# Tuning a minibinder against a Streptomyces Mrr domain protein

The target was a type IV restriction endonuclease Mrr domain-containing protein from Streptomyces, or possibly one domain of it. Its binding site combined a largely nonpolar helical surface with a loop bearing both hydrophobic and charged side chains.

Target sequence: MVDRVSEDALRQIRELADLAAATLKSHGFSLAADEFGGFIVEIDAGDDEAGGVYIKWKSPTAVSSKVTELIRSQELKSPFLAQAAQYSSSMQKALANSLKLSGFLVDLEDDMRPFGVRVISQE

Starting binder, with 70 residues and three helices: SREARELLERLVRLGRAEGSPEAQTLLDAANVVNGLFGPPANPADEDPEKTRIFIELSEKILAAFRELIQ

Predicted complex (target, then binder):
């Protein structure tokens, strides 16, 4: 099996992820941790169309626990569920806008990773 | 897992095709579930407990989609 030239590509993807995370921190966002909400950075190291940097918003555990209960009991019209869903959508958009303002090219509607912010490049 | 990714793709396809306010609420709920328990970008990072919960919750949302479009 031939070693892949993608080691340079992986390094570039990791550098992009680090730059995006640092930018989000400078805009006042925090990485998700324990019960606290925040952003999550994921790297898809695949050499296909889905490869790259993805950023998601993680709701606080207090919110996510109640959302889980409501879905399990099929209370899908609950005002709380609607509010939590809109909250999650708004935070995704805030992450994307913060990155765009800092010169990143991003995509919110990626068929390969729906509901995430794909970070394509910085320029 | 493959099952989790297939469910996610199905949910997105249905929500985008339907387009109603009720479908958007369900798609937004799927977004919350995906953020909490969705399949990771790298399969090696998969947490079986999160995957199990993702599948459970996604199936309930999918059932609601099927009721909506009937």
């Amino acid at each position: 099996m031939v070693d892949r030239v993608s080691e340079d590509a992986l390094r570039q993807i990791r550098e992009l992820a680090d730059l995006a995370a640092a930018t989000l921190k400078s805009h006042g966002f925090s990485l998700a941790a324990d019960e606290f909400g925040g952003f999550i950075v994921e790297i898809d190291a695949g050499d296909d169309e889905a490869g790259g940097v993805y950023i998601k918003w993680k709701s606080p555990t207090a919110v996510s626990s109640k959302v889980t209960e409501l879905i399990r009991s099929q209370e899908l019209k609950s005002p709380f569920l609607a509010q939590a869903a809109q909250y999650s959508s708004s935070m995704q958009k805030a992450l994307a806008n913060s990155l765009k303002l800092s010169g990143f090219l991003v995509d919110l509607e990626d068929d390969m990773r729906p509901f995430g912010v794909r970070v394509i490049s910085q320029e | 897992s493959r099952e989790a990714r297939e469910l996610l793709e199905r949910l997105v396809r249905l929500g985008r095709a339907e387009g109603s306010p009720e479908a958007q609420t369900l798609l937004d709920a799927a977004n919350v579930v995906n953020g909490l328990f969705g399949p990771p970008a790298n399969p090696a990072d998969e947490d079986p407990e999160k995957t199990r919960i993702f599948i459970e919750l996604s199936e309930k949302i999918l059932a609601a989609f099927r009721e909506l479009i009937q």

All structures and binding changes came from a model's predictions, and none was measured. Each variant was made from, and compared with, the best binder so far, called the reference.

## 1. Arg5→Asp

In binder helix 1, Arg5 hydrogen-bonded to the backbone of target Met112 but lay near the like-charged target Arg113. The complex bearing Asp5 was predicted to be about as tight as the reference, which was kept. Asp5 made no steady contact, so losing the bond may have offset any relief from repulsion.

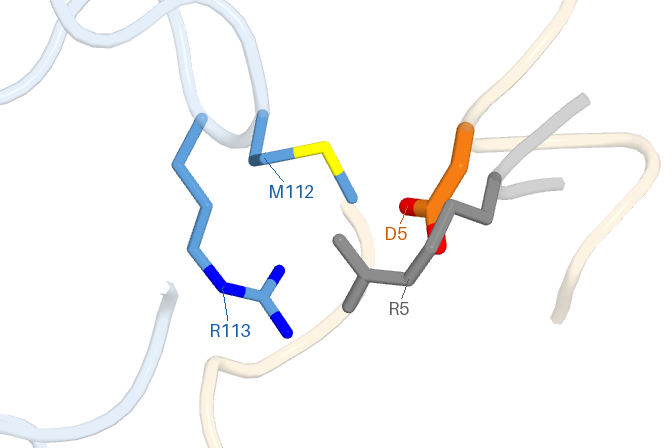
Arg5→Asp beside target Met112 and Arg113, with the old side chain gray, the new one orange and target residues blue. Only one of the repeated predictions is pictured each time, with dashes for its possible hydrogen bonds; some don't hold up in repeat predictions, and the text doesn't count them.

## 2. Leu57→Asn

Leu57, in binder helix 3, rested against target Thr68, Ile71 and Arg72. The prediction for asparagine was unfavorable. Asn57 reached only Ile71, and binder Glu56 lost its salt bridge to target Arg72. A polar amide probably covered this patch less well than leucine.

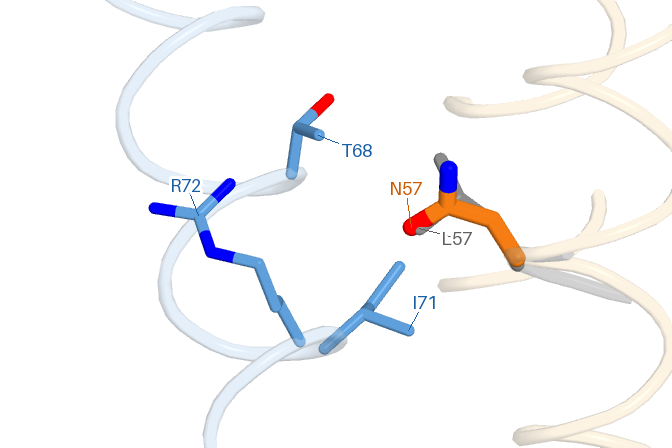
Leu57→Asn with target Thr68, Ile71 and Arg72.

## 3. Gln24→Arg, Thr25→Gln and Lys60→Leu

In binder helix 2, Gln24 had no steady partner and Thr25 grazed target Leu76; in helix 3, Lys60 lay against target Ile71 and Arg72. Given these mutations, the model expected improved binding, and the variant became the reference.

The binder shifted. Gln25 met target Lys77, Leu60 kept the lysine's partners, and Arg24 remained free. This variant alone could not show which mutation helped.

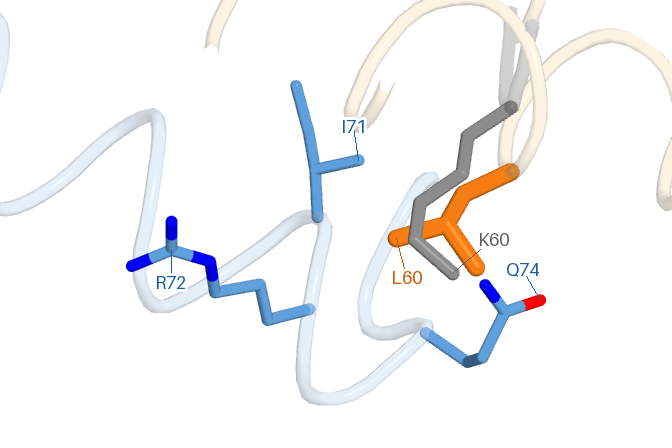
Lys60→Leu with target Ile71, Arg72 and Gln74.

## 4. Leu60→Lys

Binder Leu60 touched target Ile71 and Arg72. When lysine was restored, predicted binding improved, giving a new reference. Lys60 kept both contacts, while binder Arg16 formed a salt bridge with target Asp111. Lysine may have suited a partly exposed position, packing with its carbon chain while its charge stayed in water. The gain over the start now rested on Arg24 and Gln25 as a pair.

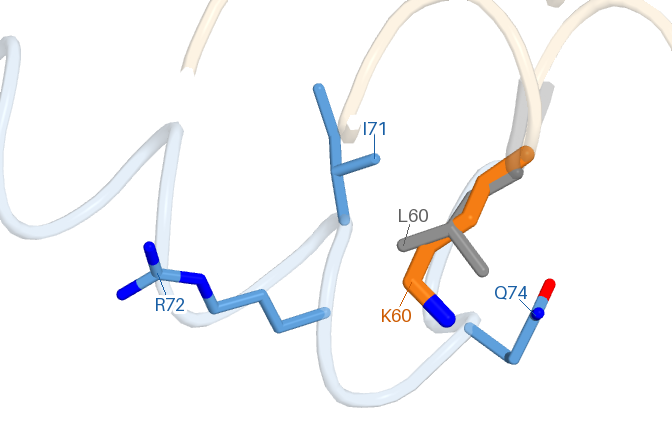
Leu60→Lys with target Ile71, Arg72 and Gln74.

## 5. Pro40→Lys

Pro40, in the binder loop after helix 2, brushed target Glu42. Lysine here was worth a look because it impaired modelled binding. Lys40 formed a salt bridge with Glu42 but also approached target Lys56. That repulsion, or the loss of proline's rigidity, may have outweighed the bridge.

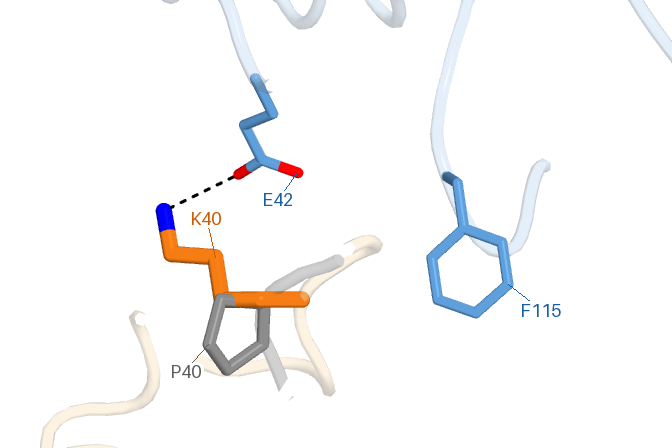
Pro40→Lys with target Glu42 and Phe115.

## 6. Leu26→Phe

Leu26, in binder helix 2, sat against target Leu76. The complex bearing Phe26 was predicted to be far looser than the reference. The ring still touched Leu76, but the binder moved, losing contacts with target Asp111, Met112 and Pro114. Fitting the extra bulk may have disturbed the other side of the interface.

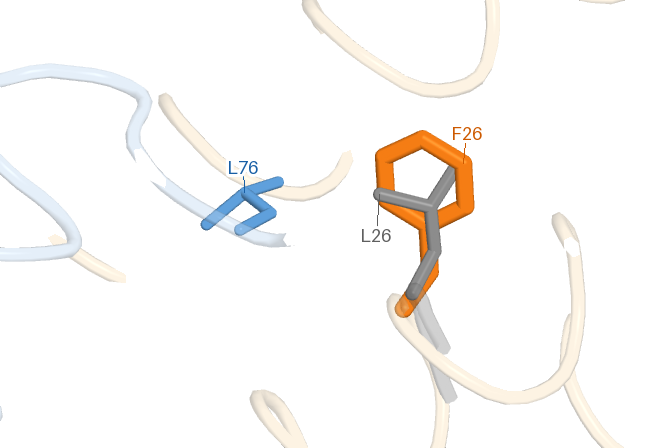
Leu26→Phe with target Leu76.

## 7. Ala41→Glu

Binder loop residue Ala41 touched target Glu42 and Asp44. Glutamate was computed to be unfavorable. It made salt bridges with target Lys56 and Arg113, but sat beside both acidic residues, and binder Gly35 lost its backbone hydrogen bond to Lys56. On a surface of mixed charge, these costs probably exceeded the gains.

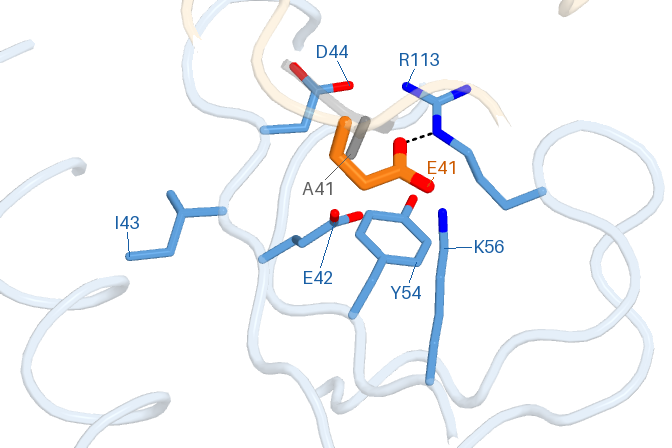
Ala41→Glu with target Glu42, Asp44, Tyr54, Lys56 and Arg113.

## 8. Gln25→Glu, Asp28→Tyr and Asn31→Ile

Along binder helix 2, Gln25 touched target Lys77, Asp28 touched target Ala85, and Asn31 touched target Pro114 and Phe115. Given these mutations, the model expected greatly diminished binding.

Glu25 kept its partner and Tyr28 added target Ala82, but Ile31 lost Pro114, and binder Asn34 and Gly35 lost hydrogen bonds to the target. Those losses may have mattered, though no single mutation could be blamed.

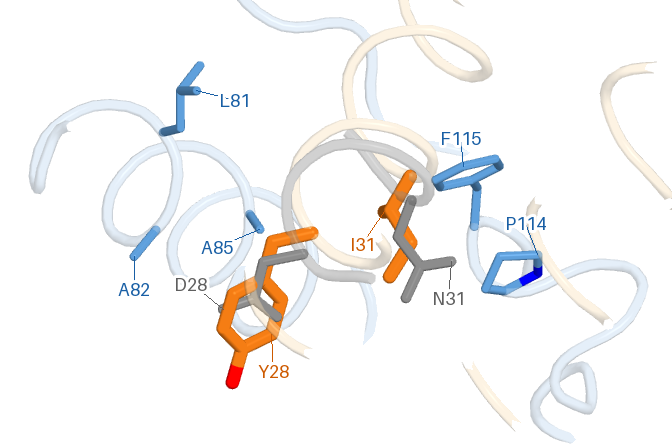
Asp28→Tyr and Asn31→Ile with target Ala82, Ala85, Pro114 and Phe115.

## 9. Gln25→Tyr, Leu26→Phe and Arg52→Tyr

Binder Gln25 and Leu26 contacted target Lys77 and Leu76, respectively, while Arg52 in helix 3 lay near target Arg72. When all three were replaced, predicted binding weakened.

Tyr25 spanned Leu76 and Lys77, Phe26 stayed on Leu76, and Tyr52 had no steady partner. The penalty was smaller than with Phe26 alone, suggesting partial compensation by the other mutations.

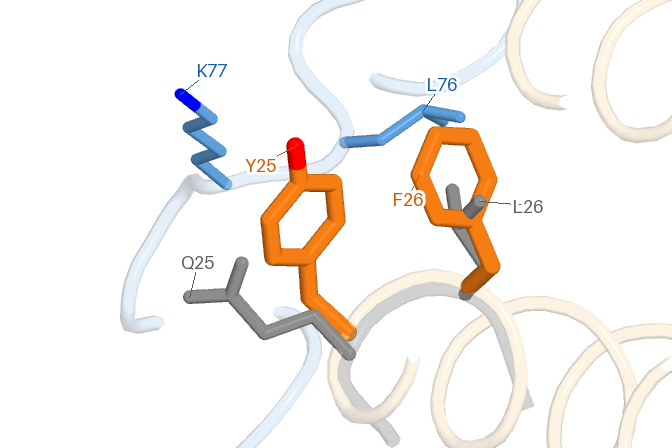
Gln25→Tyr and Leu26→Phe with target Leu76 and Lys77.

## 10. Leu36→His, Pro40→Ile and Lys60→Tyr

Leu36, in binder helix 2, covered target Ser64 and Val67; Pro40 grazed target Glu42, and Lys60 met target Ile71 and Arg72. This combination was notable for impairing predicted binding.

His36 hydrogen-bonded to target Ser59 and Ser64 but left Val67, Ile40 leaned on Glu42, and Tyr60 added target Gln74. The binder shifted and shed contacts with target Asp111 and Met112, perhaps outweighing these additions.

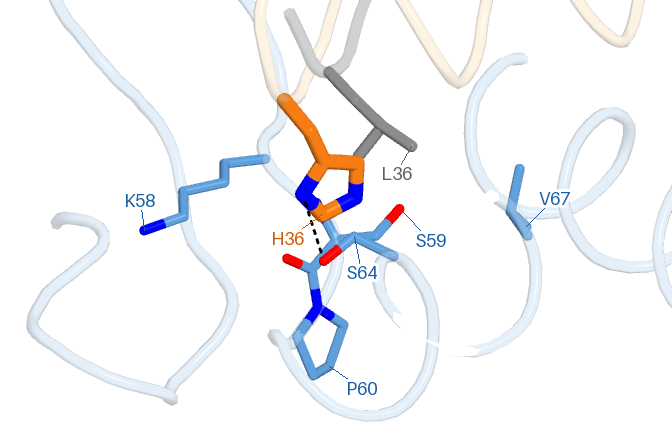
Leu36→His with target Lys58, Ser59, Ser64 and Val67.

## 11. Leu8→Tyr

Leu8, in binder helix 1, rested on target Met112. The complex bearing Tyr8 was predicted to be tighter, and this variant became the reference. Tyr8 reached both Met112 and target Pro114. Aromatic rings often pack well against methionine and proline, which may have more than repaid contacts lost elsewhere.

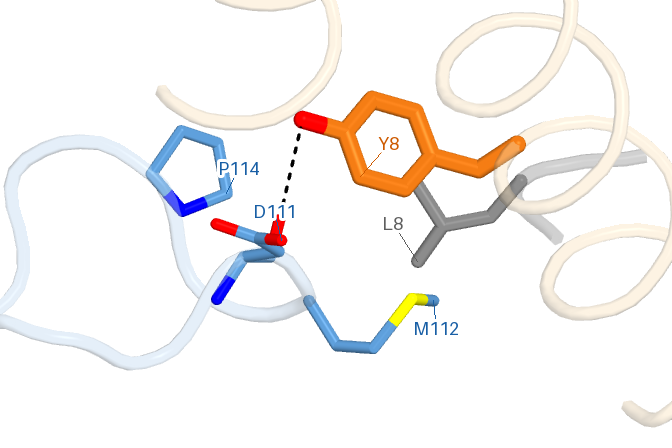
Leu8→Tyr with target Asp111, Met112 and Pro114.

## 12. Leu26→Ala, Phe37→Gly and Leu57→Asp

Binder Leu26 contacted target Leu76, Phe37 in helix 2 skimmed target Ser64 and Thr68, and Leu57 covered target Thr68 and Ile71. The prediction was strongly unfavorable.

The model could not place the binder reliably, so no contacts could be read. Stripping hydrophobic side chains, putting glycine in a helix and bringing a charge to a nonpolar patch could each have contributed.

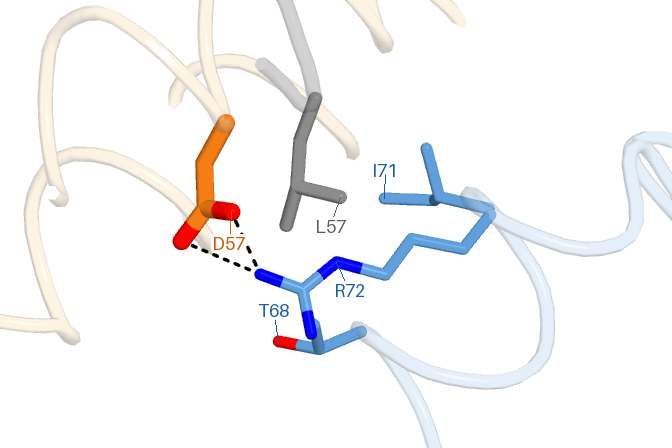
Leu57→Asp with target Thr68, Ile71 and Arg72.

## 13. Tyr8→Met, Asp28→Asn and Phe37→Ala

Binder Tyr8 lay on target Met112 and Pro114, Asp28 on target Ala85, and Phe37 only lightly on target Ser64 and Thr68. Given these mutations, the model expected much poorer binding.

In a shifted pose, Met8 touched target Pro114 and Phe115, Asn28 kept Ala85, and Ala37 had no steady contact. Phe37 may have supported the binder's own fold, but it was never changed alone.

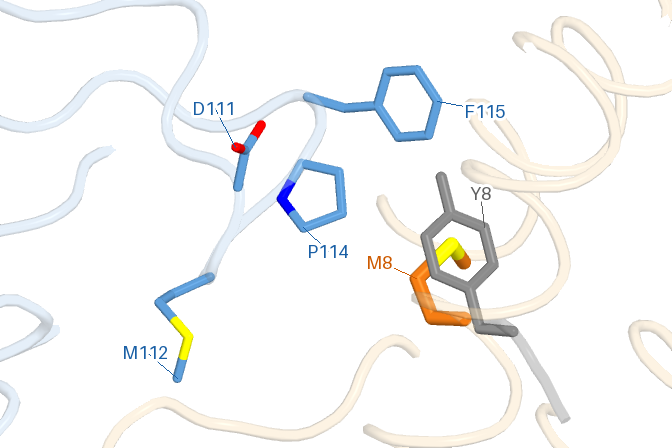
Tyr8→Met with target Met112, Pro114 and Phe115.

## 14. Arg16→Lys, Gln25→Thr and Asp28→His

Arg16, in binder helix 1, formed a salt bridge with target Asp111; Gln25 now only grazed target Lys77, and Asp28 touched target Ala85. When these mutations were introduced, predicted binding improved, and the variant became the reference.

Lys16 touched Asp111 and hydrogen-bonded to the backbone of target Asp110, while Thr25 met target Leu81 and Ala82. His28 nestled among target Ala84, Ala85, Ser88 and Phe115, hydrogen-bonding to Ser88. As the binder shifted, its Arg24 gained a hydrogen bond to target Ser89 and its Tyr8 lost both contacts. A closer fit of helix 2 plausibly explained the gain, though the credit belonged to the set.

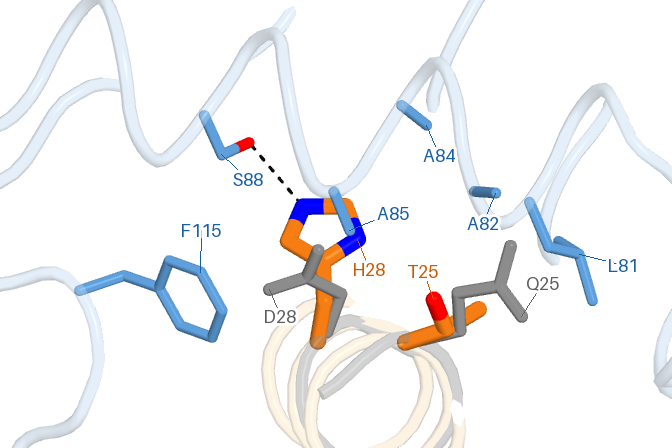
Asp28→His and Gln25→Thr with target Leu81, Ala82, Ala85, Ser88 and Phe115, the old binder overlaid on the new pose.

## 15. Asn31→Ile, Glu56→Asp and Ile61→Tyr

Binder Asn31 touched target Phe115; in helix 3, Glu56 brushed target Arg72 and Ile61 met target Ile71. This set merited a look because it sharply impaired modelled binding.

Ile31 added target Pro114, Asp56 made no steady contact, and Tyr61 kept Ile71. Binder Arg24, Leu26 and Leu27 each lost a target contact, suggesting that helix 2 sat less well.

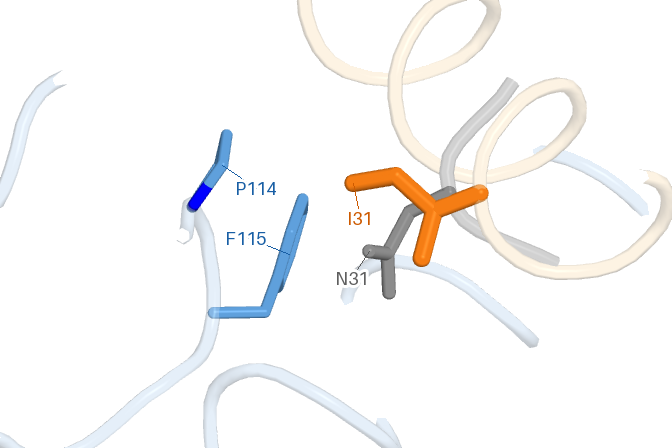
Asn31→Ile with target Pro114 and Phe115.

## 16. Lys16→Val, Thr25→Trp and Leu26→Phe

Binder Lys16 engaged target Asp110 and Asp111, Thr25 met target Leu81 and Ala82, and Leu26 met target Leu76. The mutated complex was predicted to be far looser than the reference.

Both new rings added contact with target Lys77, while Val16 lacked the hydrogen bond to Asp110. Phe26 was a plausible contributor, given its earlier effect alone.

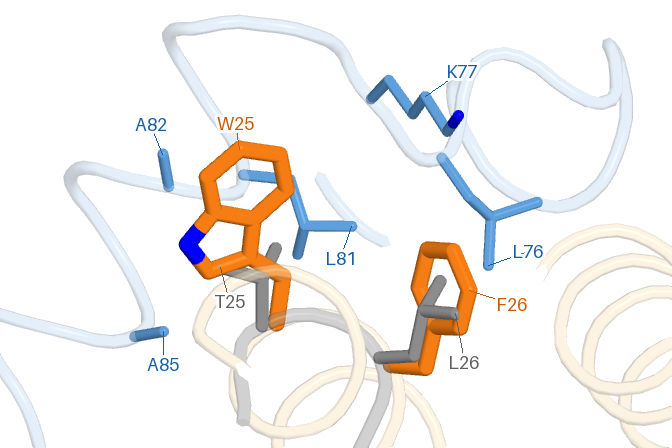
Thr25→Trp and Leu26→Phe with target Leu76, Lys77, Leu81 and Ala82.

## The resulting design and the target's preferences

Variant 14 was the best overall, with far better predicted binding than the start and a confidently modelled interface. It carried Leu8→Tyr, Arg16→Lys, Gln24→Arg and Asp28→His; positions 25 and 60 had returned to their original residues.

Final sequence: SREARELYERLVRLGKAEGSPEARTLLHAANVVNGLFGPPANPADEDPEKTRIFIELSEKILAAFRELIQ

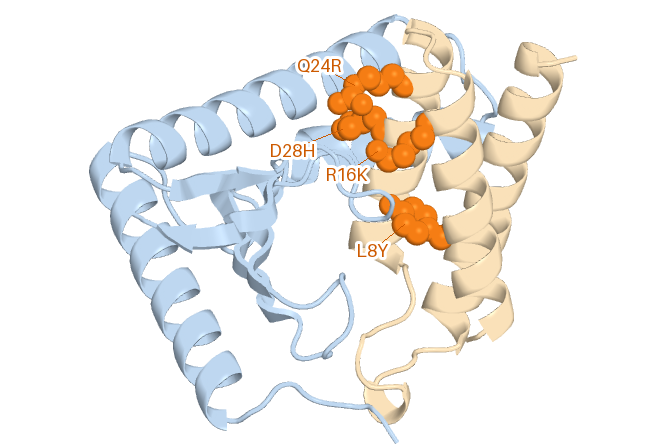
The final complex, with the target pale blue, the binder pale orange and side chains that differ from the start as orange spheres.

The predictions favored moderately sized aliphatic side chains on the target's nonpolar patches: binder Leu26 on target Leu76, Leu57 and Ile61 on target Ile71, Val32 on target Val67, and Val12 and Leu27 on the target loop around Pro114. Of these, only positions 26 and 57 were tested singly.

Around that core, they favored side chains able both to pack and to hydrogen-bond: binder Lys60 by target Arg72 and, in combination, Lys16, Arg24 and His28 by target Asp110, Ser89 and Ser88, respectively. Tyrosine was favored at binder position 8, although its contacts did not persist.

In the binder, the predictions argued against phenylalanine at 26, asparagine at 57, and new charges at 40 or 41, where the target offered repulsion alongside attraction. Isoleucine at 31 and small residues at 37 also looked best avoided, though they appeared only alongside other mutations.